The target is the small ribosomal subunit protein bS6 from Chloroflexota. The site spans loops rich in charged residues, neighbouring helical surface and part of a strand. The binder is an antibody Fv. Every structure here is computed, and every effect on binding is a prediction rather than a measurement.

Target sequence: MREYELTYIVRPDIDDEAVATVASRVEQTITANGGRVLKSTSWGKRRLAYPIRRYNEGTYILLRAEMADRAIREVERQLKLSEDVIRHLLVRVEEPEAAEAAVPPEPPAQPEAPAE

Starting binder: VH: EVKLHQSGAELVNPGASVKISCKAPGYISNNFRIEWVKQRPGHGLEWIGEIGLKRGITNYNEKFKDKATFTADTSSNTAYMQLSSLTSDDSAVYYCAKGIYQYWGQGTTVTVSS VL: DIELTQSPSSMYASLGERVTITCKASQDIDDDLNWFQQKPGKSPKTLIYHADFLNDGVPSRFSGSGSGQDYSLIISSLEFEDMGIYYCLQLDGALDTFGGGTKLELK

Computed backbone of the complex, before any changes:
């Protein structure tokens, strides 16, 4: 069981209640598969560095959790099948030097290739 | 097993309109979307656009914005696509699909008489 | 618009043969690519979503691979029921776009 940071982006055209439902379901998947949610924080709606799926903005959610392989696999499946999550990034937490955890991460972005 | 049920085949005159329905099971969240796709021999498959069932938010392929109009009835979990000013180029099979295309409807054949 | 180029456009293969169909995107699509099968007169059936995730009820002889711009659908051992047309579909761009299809026929 290791600590992970999950950043996921929810499409901007659903309301706050629906966003909360998406977040709750992610947490339920983690706990149902033997994981433990440490923290989940909404960074709110933000402009994307480049468009994803036709959206220029999205709601960022940052989640810290302890997970083993089963929980990781089920979270990845859920997010990849989700109609509302337009991007996600799961990263294993390395032990940081002290007092560095307060900096908000940059939103994950996929560079857009030049048009042909 | 098909989880999306489309309305039946249509034979229509040029210049008329047609409205195709797509009924989905009881997903009620804001994240429930229907995609509309046109399939015609020699032209492949083309995305027409999408509609979110709960809020009615639409996204149209610019190519089809003057041809197709999406509506939805949240209480019946039904999406609709109206095609207007029909010509022979509109003769095709039209599919609806849910979300990331996990499920497809059975298709609705529209034939515009020549 | 993101263009998807499928290869080959058609092919013949024997029962039990390993079949590979490719799809090249005009830009990086972050694995947001599905594969589906369509038999004559039938609705599409999604086989693979998100490049390599097998859809429910799809036989394990089907698999997907690739990343970035280059993706493949693999049938490890062709069966008679696998005849039909195979399409790729990308969901990353502003428009959903489709490959031109690959018709798979028995030799």
């Amino acid at each position: 069981m290791r600590e992970y940071e999950l950043t996921y982006i929810v499409r901007p055209d659903i309301d706050d209640e629906a966003v909360a439902t998406v977040a709750s379901r992610v947490e339920q998947t983690i706990t149902a598969n033997g994981g433990r949610v440490l923290k989940s924080t909404s960074w709110g709606k933000r402009r994307l560095a480049y468009p994803i799926r036709r959206y220029n903005e999205g709601t960022y959610i940052l989640l810290r959790a302890e997970m083993a392989d089963r929980a990781i696999r089920e979270v990845e499946r859920q997010l990849k099948l989700s109609e509302d999550v337009i991007r996600h990034l799961l990263v294993r937490v390395e032990e940081p030097e002290a007092a560095e955890a307060a900096v908000p991460p940059e939103p994950p972005a996929q560079p857009e290739a030049p048009a042909e | 097993e098909v989880k999306l049920h489309q309305s039946g085949a249509e034979l229509v005159n040029p210049g008329a309109s047609v409205k195709i329905s797509c009924k989905a099971p009881g997903y009620i969240s804001n994240n429930f979307r229907i995609e509309w796709v046109k399939q015609r021999p020699g032209h492949g498959l083309e995305w027409i656009g999408e509609i979110g069932l709960k809020r009615g938010i639409t996204n149209y392929n610019e190519k089809f914005k003057d041809k197709a109009t999406f509506t939805a009835d949240t209480s019946s979990n039904t999406a609709y696509m109206q095609l207007s000013s029909l010509t022979s180029d509109d003769s095709a099979v039209y599919y609806c699909a849910k979300g990331i295309y996990q499920y497809w409807g059975q298709g609705t054949t529209v034939t515009v008489s020549s | 618009d993101i263009e998807l180029t499928q290869s080959p456009s058609s092919m013949y293969a024997s029962l039990g043969e390993r079949v590979t169909i490719t799809c090249k995107a005009s830009q990086d699509i972050d694995d947001d690519l599905n594969w589906f099968q369509q038999k004559p007169g039938k609705s599409p059936k999604t086989l693979i979503y998100h490049a390599d995730f097998l859809n429910d009820g799809v036989p394990s002889r089907f698999s997907g691979s690739g990343s970035g711009q280059d993706y493949s659908l693999i049938i490890s051992s062709l069966e008679f029921e696998d005849m039909g047309i195979y399409y790729c579909l990308q969901l990353d761009g502003a428009l959903d776009t489709f490959g031109g299809g690959t018709k798979l026929e028995l030799k």

Numbering is sequential along each chain and follows no antibody scheme. Binder residues are marked VH or VL, and unmarked residues belong to the target. Each candidate is built on the parent sequence, the best design so far, and compared with it.

The first candidate changes VH arginine 33 to tryptophan in CDR-H1. The arginine rests against the like-charged Arg11 and makes a backbone hydrogen bond to Glu83. Following this edit, predicted binding is sharply reduced, and the parent sequence stays. No reliable pose emerges. A rigid, uncharged ring may fit poorly where a flexible, positive chain lay.

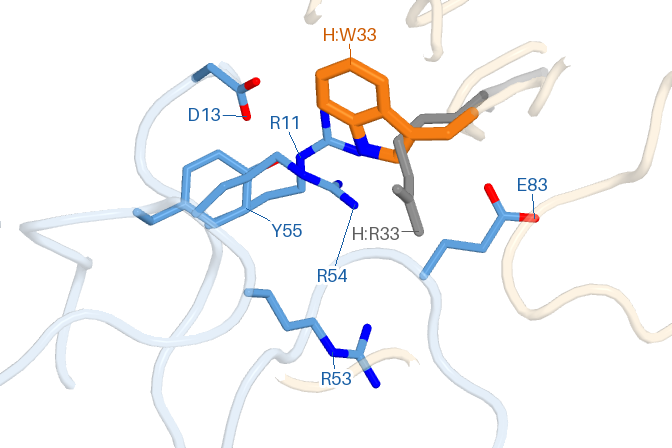
VH arginine 33 to tryptophan near Arg11, Asp13 and Glu83, with the old side chain gray, the new one orange and target residues blue. Each close-up shows one of several predicted models, with close polar atoms joined by dashes; a bond that most other predictions lack is treated as absent in the text.

Next is VL glycine 93 to valine in CDR-L3, where the glycine grazes Arg53 and Arg54. The predicted affinity trails that of the parent sequence, so the edit is dropped. Valine finds no lasting contact, and neighbouring VL Ala94 loses its packing and backbone hydrogen bond with Arg54. The loop probably needs glycine's backbone freedom.

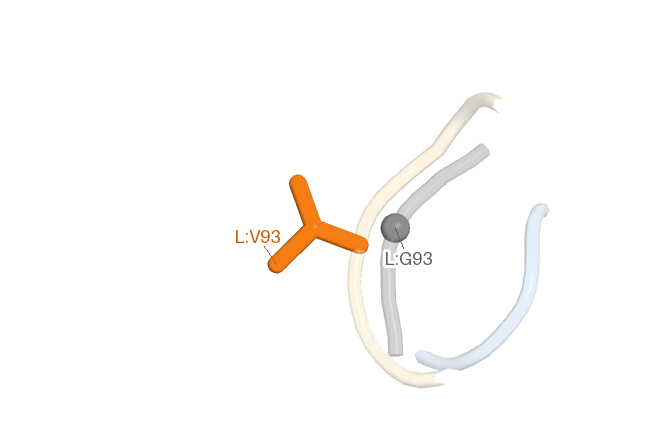
VL glycine 93 to valine, with no target residue near enough to draw.

The following candidate takes VH asparagine 59 to arginine in CDR-H2. The asparagine packs against Arg54. The predicted verdict is a badly impaired binder, which is set aside. Its placement on the target is uncertain, though a long positive side chain beside Arg54 plausibly brings crowding and repulsion.

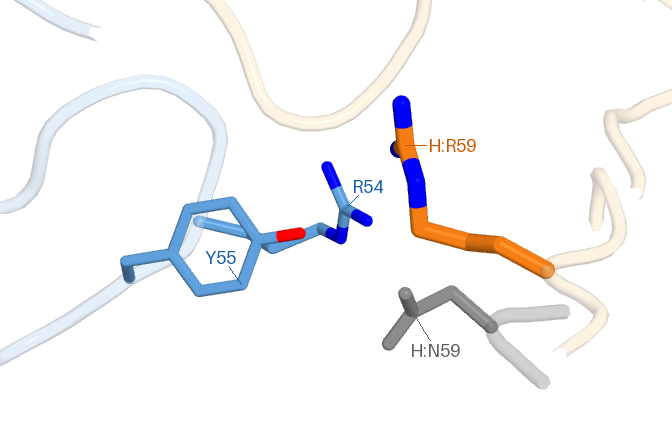
VH asparagine 59 to arginine beside Arg54 and Tyr55.

VH phenylalanine 32 to serine alters a CDR-H1 residue that only brushes Glu83. Once it is introduced, the modelled interaction strengthens, and this becomes the parent sequence. Serine touches Glu83 just as lightly, so its contacts do not explain the gain. Removing the ring may let the loop settle differently.

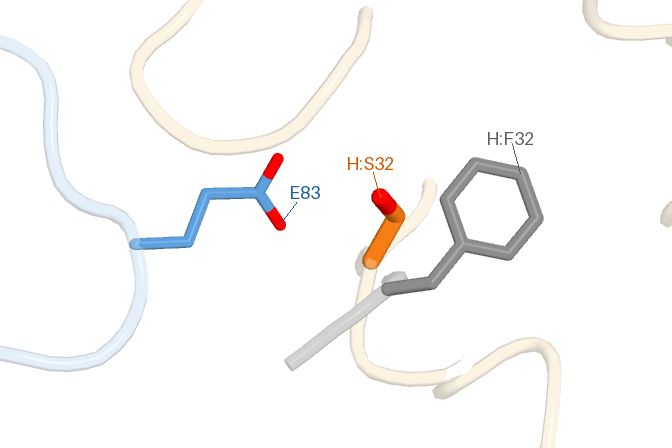
VH phenylalanine 32 to serine near Glu83.

The next candidate pairs VH asparagine 31 to histidine with VL leucine 91 to arginine. In the current parent, the asparagine makes a backbone hydrogen bond to Arg11, and the leucine, in CDR-L3, skims Arg53. Following these edits, predicted binding is essentially unaltered, and neither is kept. The histidine packs on Ala18, while the arginine brings positive charge close to Arg53. VH Arg33 no longer sits near Arg53 and Arg54, and VL Asp52 loses its salt bridge to Lys80. Gains and losses may cancel.

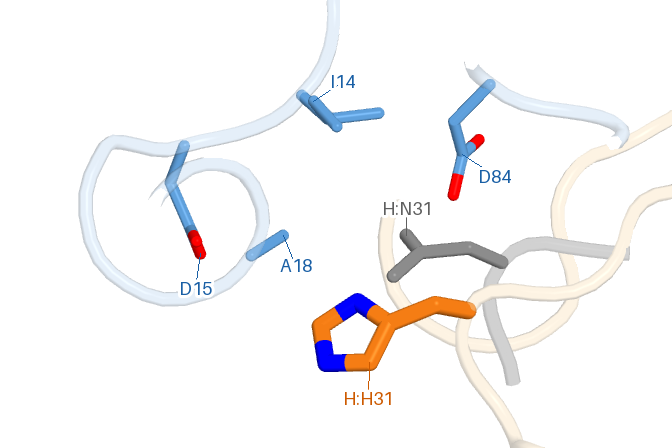
VH asparagine 31 to histidine near Ile14, Asp15 and Ala18.

Another candidate combines VH asparagine 31 to tyrosine, VL aspartate 32 to serine and VL aspartate 92 to leucine. VH Asn31 has its backbone bond to Arg11, and VL Asp32 in CDR-L1 forms a salt bridge with Arg53. VL Asp92 pairs with Arg87 and bonds backbone to backbone with Arg53. The computed affinity exceeds that of the parent sequence, and all three edits carry forward.

The tyrosine keeps the Arg11 bond, packs on Ile14 and Ala18, and hydrogen-bonds to Asp15. The leucine keeps the Arg53 backbone bond and packs on Ile52, while the serine has no steady partner. VH Glu35 gains salt bridges to Arg53 and Arg54, and VH Gly99 gains a backbone bond to Arg53. Some contacts go, including VH Ile57 packing on Asp13. New nonpolar packing and rearranged charge pairing probably outweigh the losses, but no single edit can take the credit.

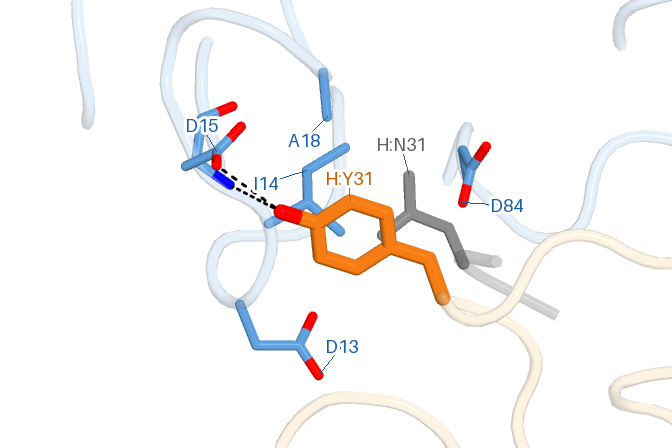
VH asparagine 31 to tyrosine near Ile14, Asp15 and Ala18.

VH arginine 33 to lysine comes with VL aspartate 31 to glycine. The arginine now forms a salt bridge with Asp13, packs and hydrogen-bonds with Tyr55, makes a backbone bond to Glu83 and lies near Arg11. The aspartate, in CDR-L1, has no stable contact. The predicted verdict is an improved binder, which becomes the parent sequence. Lysine gives up Tyr55 and retains the rest, and the glycine stays clear of the target. A slimmer positive chain may fit better, or the glycine may ease its loop. The contacts do not settle which.

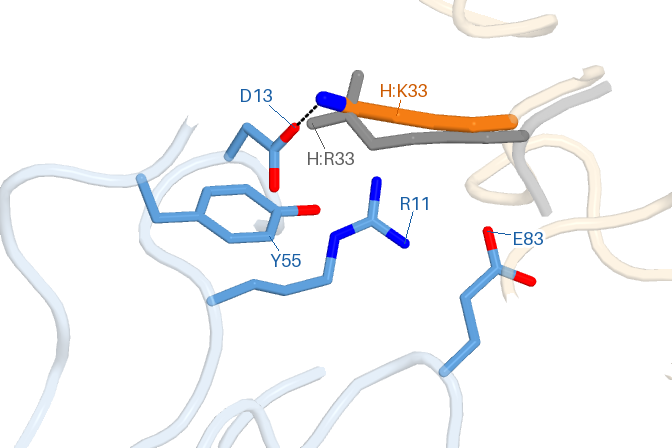
VH arginine 33 to lysine among Arg11, Asp13, Tyr55 and Glu83.

The next edits are VH serine 32 to glycine, VH asparagine 59 to proline and VL aspartate 30 to arginine. The old residues respectively graze Glu83, pack on Arg54 and form a salt bridge with Arg87. Once these are introduced, the predicted interaction weakens greatly, and the parent sequence is retained. The complex has no dependable arrangement. Reversing the charge facing Arg87 is one likely cost, and glycine and proline could each disturb the backbone.

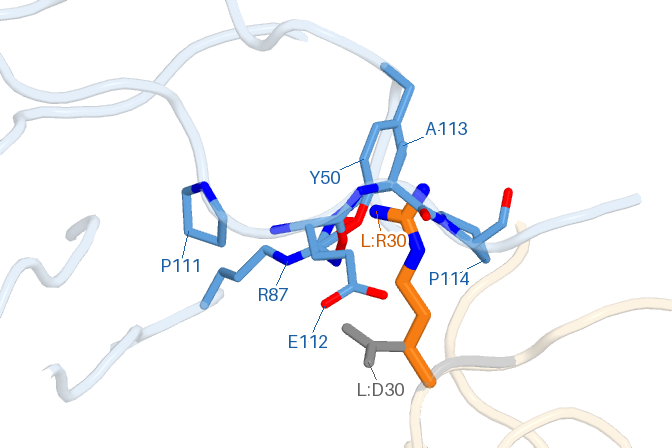
VL aspartate 30 to arginine near Tyr50 and Arg87.

This candidate joins VH arginine 55 to leucine, VL aspartate 28 to isoleucine and VL aspartate 96 to glutamine. VH Arg55 lightly touches Asp13, Ile14 and Asp15, VL Asp28 has no regular partner, and VL Asp96 forms salt bridges with Arg53 and Arg54. Following these edits, predicted binding falls steeply, and they are discarded. No pose can be trusted. Neutralizing the aspartate that holds those arginines is the most evident suspect, though it is not tested alone.

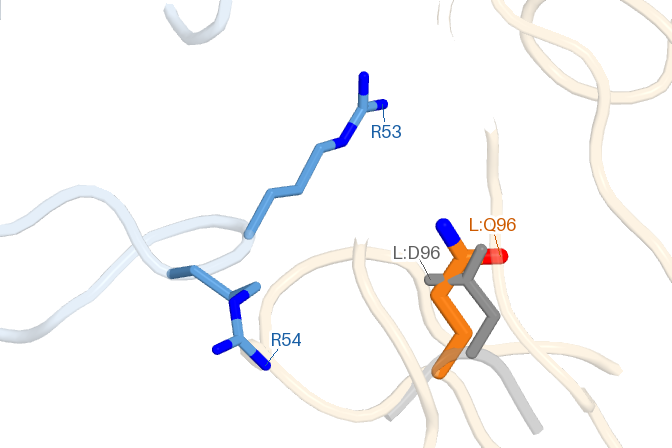
VL aspartate 96 to glutamine beside Arg53 and Arg54.

VL phenylalanine 53 to tryptophan is tried with VL leucine 91 to glutamate. The phenylalanine, in CDR-L2, lies on the helical residues Glu76, Arg77 and Lys80, and the leucine now packs on Arg53. The expected affinity falls short of that of the parent sequence, which stays. Tryptophan covers the same residues, and glutamate hardly reaches Arg53, forming no salt bridge. VH Glu35 loses its bridge to Arg53, and VH Lys33 trades Asp13 for Tyr55. An extra acid may unsettle the existing charge pairs.

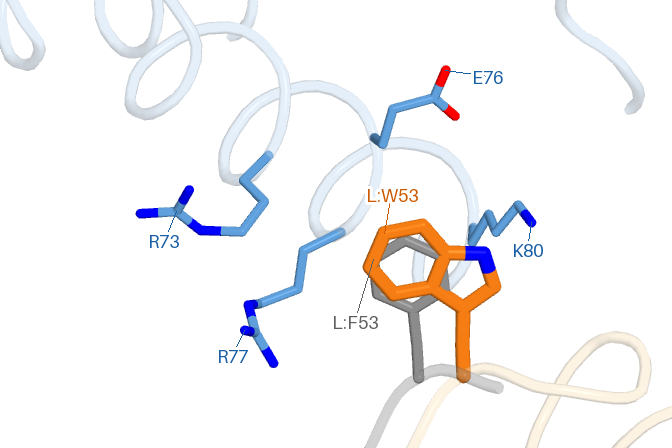
VL phenylalanine 53 to tryptophan against Glu76, Arg77 and Lys80.

Next come VH isoleucine 100 to proline, VL aspartate 30 to asparagine and VL leucine 91 to alanine. The isoleucine, in CDR-H3, packs on Leu81, the aspartate pairs with Arg87, and the leucine rests on Arg53. The predicted verdict is a severely impaired binder, and it is not kept. Its docking is unresolved. Each edit could weaken an existing contact, so the cause may be shared.

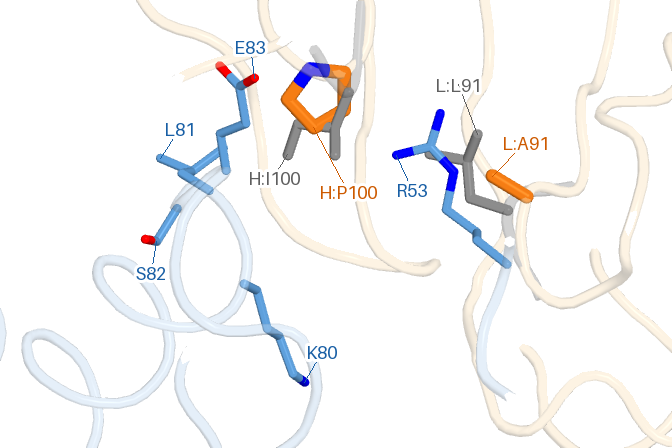
VH isoleucine 100 to proline and VL leucine 91 to alanine, with Arg53, Leu81 and Glu83.

VL leucine 91 to valine accompanies VL glycine 93 to asparagine. The leucine packs on Arg53, and the glycine just meets Arg53 and Arg54. Once both are introduced, the modelled interaction weakens markedly, leaving the parent sequence in place. No convincing pose remains. The result fits the earlier suggestion that VL position 93 needs glycine, although the shorter valine may also lose packing.

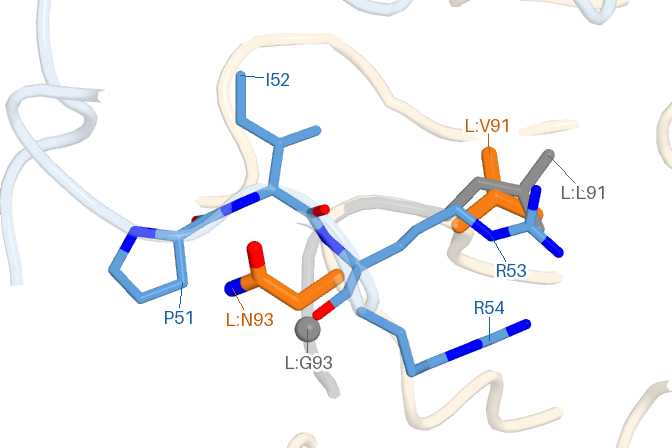
VL glycine 93 to asparagine and VL leucine 91 to valine beside Ile52, Arg53 and Arg54.

The following candidate carries VH glutamate 35 to arginine, VH isoleucine 100 to methionine and VL aspartate 56 to leucine. The glutamate bridges to Arg53 and Arg54, the isoleucine packs on Leu81, and the aspartate pairs with Arg77. With these edits, predicted binding is greatly reduced, and none is adopted. The binding mode is undetermined. Removing acidic partners and pointing an arginine at the target's arginines probably turns attraction into repulsion.

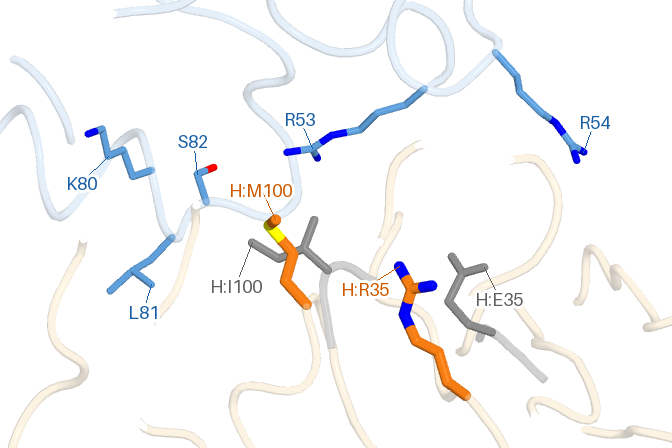
VH isoleucine 100 to methionine and VH glutamate 35 to arginine, with Arg53, Arg54 and Leu81.

VL tyrosine 49 to proline is combined with VL leucine 92 to tryptophan. The framework tyrosine packs on Leu81, and the leucine packs on Ile52 and shares a backbone bond with Arg53. The computed affinity lies far below that of the parent sequence, so both edits are dropped. Yet proline still touches Leu81, and tryptophan keeps the leucine's contacts while adding Tyr50 and Arg87. The contacts do not account for the loss. Proline may strain the framework leading into CDR-L2.

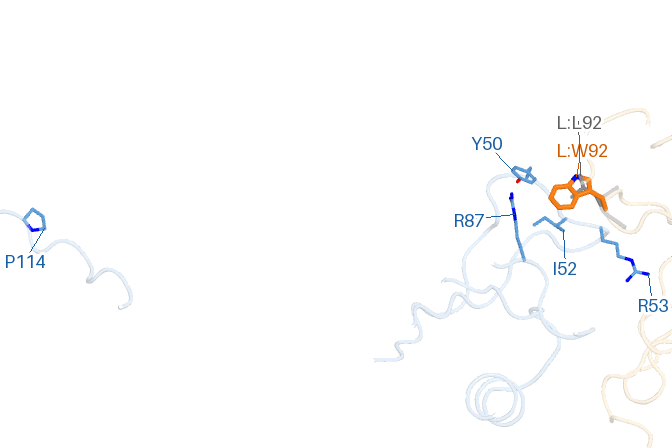
VL leucine 92 to tryptophan among Tyr50, Ile52, Arg53 and Arg87.

Another candidate makes VH glutamate 50 to tyrosine, VH asparagine 59 to serine and VH glutamine 102 to methionine. The glutamate forms a salt bridge with Arg54, the asparagine packs on the same arginine, and the glutamine has no persistent contact. The predicted verdict is a much poorer binder, and the parent sequence stands. No well-defined complex results, plausibly because Arg54 loses both charge pairing and packing.

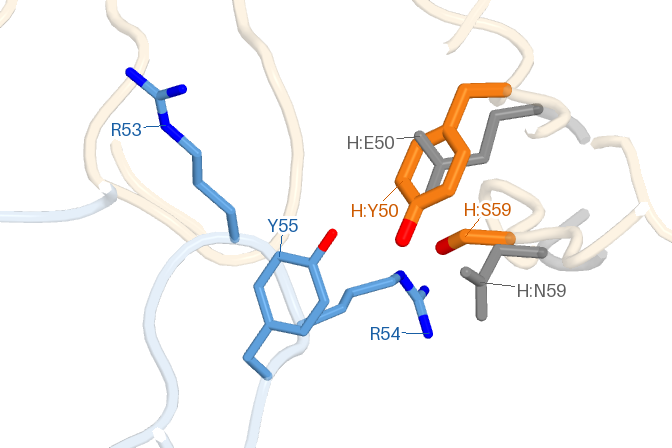
VH glutamate 50 to tyrosine and VH asparagine 59 to serine near Arg53, Arg54 and Tyr55.

The best design overall is the candidate that introduced VH Lys33 and VL Gly31. It also carries VH Tyr31, VH Ser32, VL Ser32 and VL Leu92. It is predicted to bind far better than the starting design, with a confidently modelled interface.

Final binder: VH: EVKLHQSGAELVNPGASVKISCKAPGYISNYSKIEWVKQRPGHGLEWIGEIGLKRGITNYNEKFKDKATFTADTSSNTAYMQLSSLTSDDSAVYYCAKGIYQYWGQGTTVTVSS VL: DIELTQSPSSMYASLGERVTITCKASQDIDGSLNWFQQKPGKSPKTLIYHADFLNDGVPSRFSGSGSGQDYSLIISSLEFEDMGIYYCLQLLGALDTFGGGTKLELK

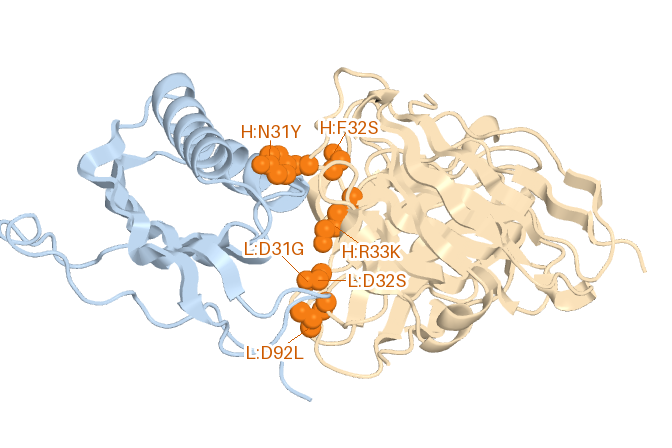
The final complex, with the target pale blue, the binder pale orange and side chains that differ from the start as orange spheres.

The predictions favor an acidic pocket for Arg53 and Arg54, built from VH Glu35, VH Glu50 and VL Asp96, with packing from VH Trp47, VH Asn59 and VL Leu91. Around it, they favor aspartates at VL 30, 52 and 56 for Arg87, Lys80 and Arg77, and lysines at VH 33 and 98 for Asp13 and Glu83. The preferred design also covers nonpolar surface, with VH Tyr31 on Ile14 and Ala18, VL Leu92 on Ile52, VH Ile100 and VL Tyr49 on Leu81, and VL Phe53 along the helix. A small serine suits VH 32, and glycine suits VL 93.

The predictions disfavor tryptophan at VH 33, arginine at VH 59 and valine at VL 93. With less certainty, because the edits came in groups, they also argue against new prolines and against neutralizing or reversing the acids of the pocket. Acid is not needed everywhere, since the aspartates at VL 31, 32 and 92 are all replaced in the best design, and a contact gained is no guarantee of better predicted binding.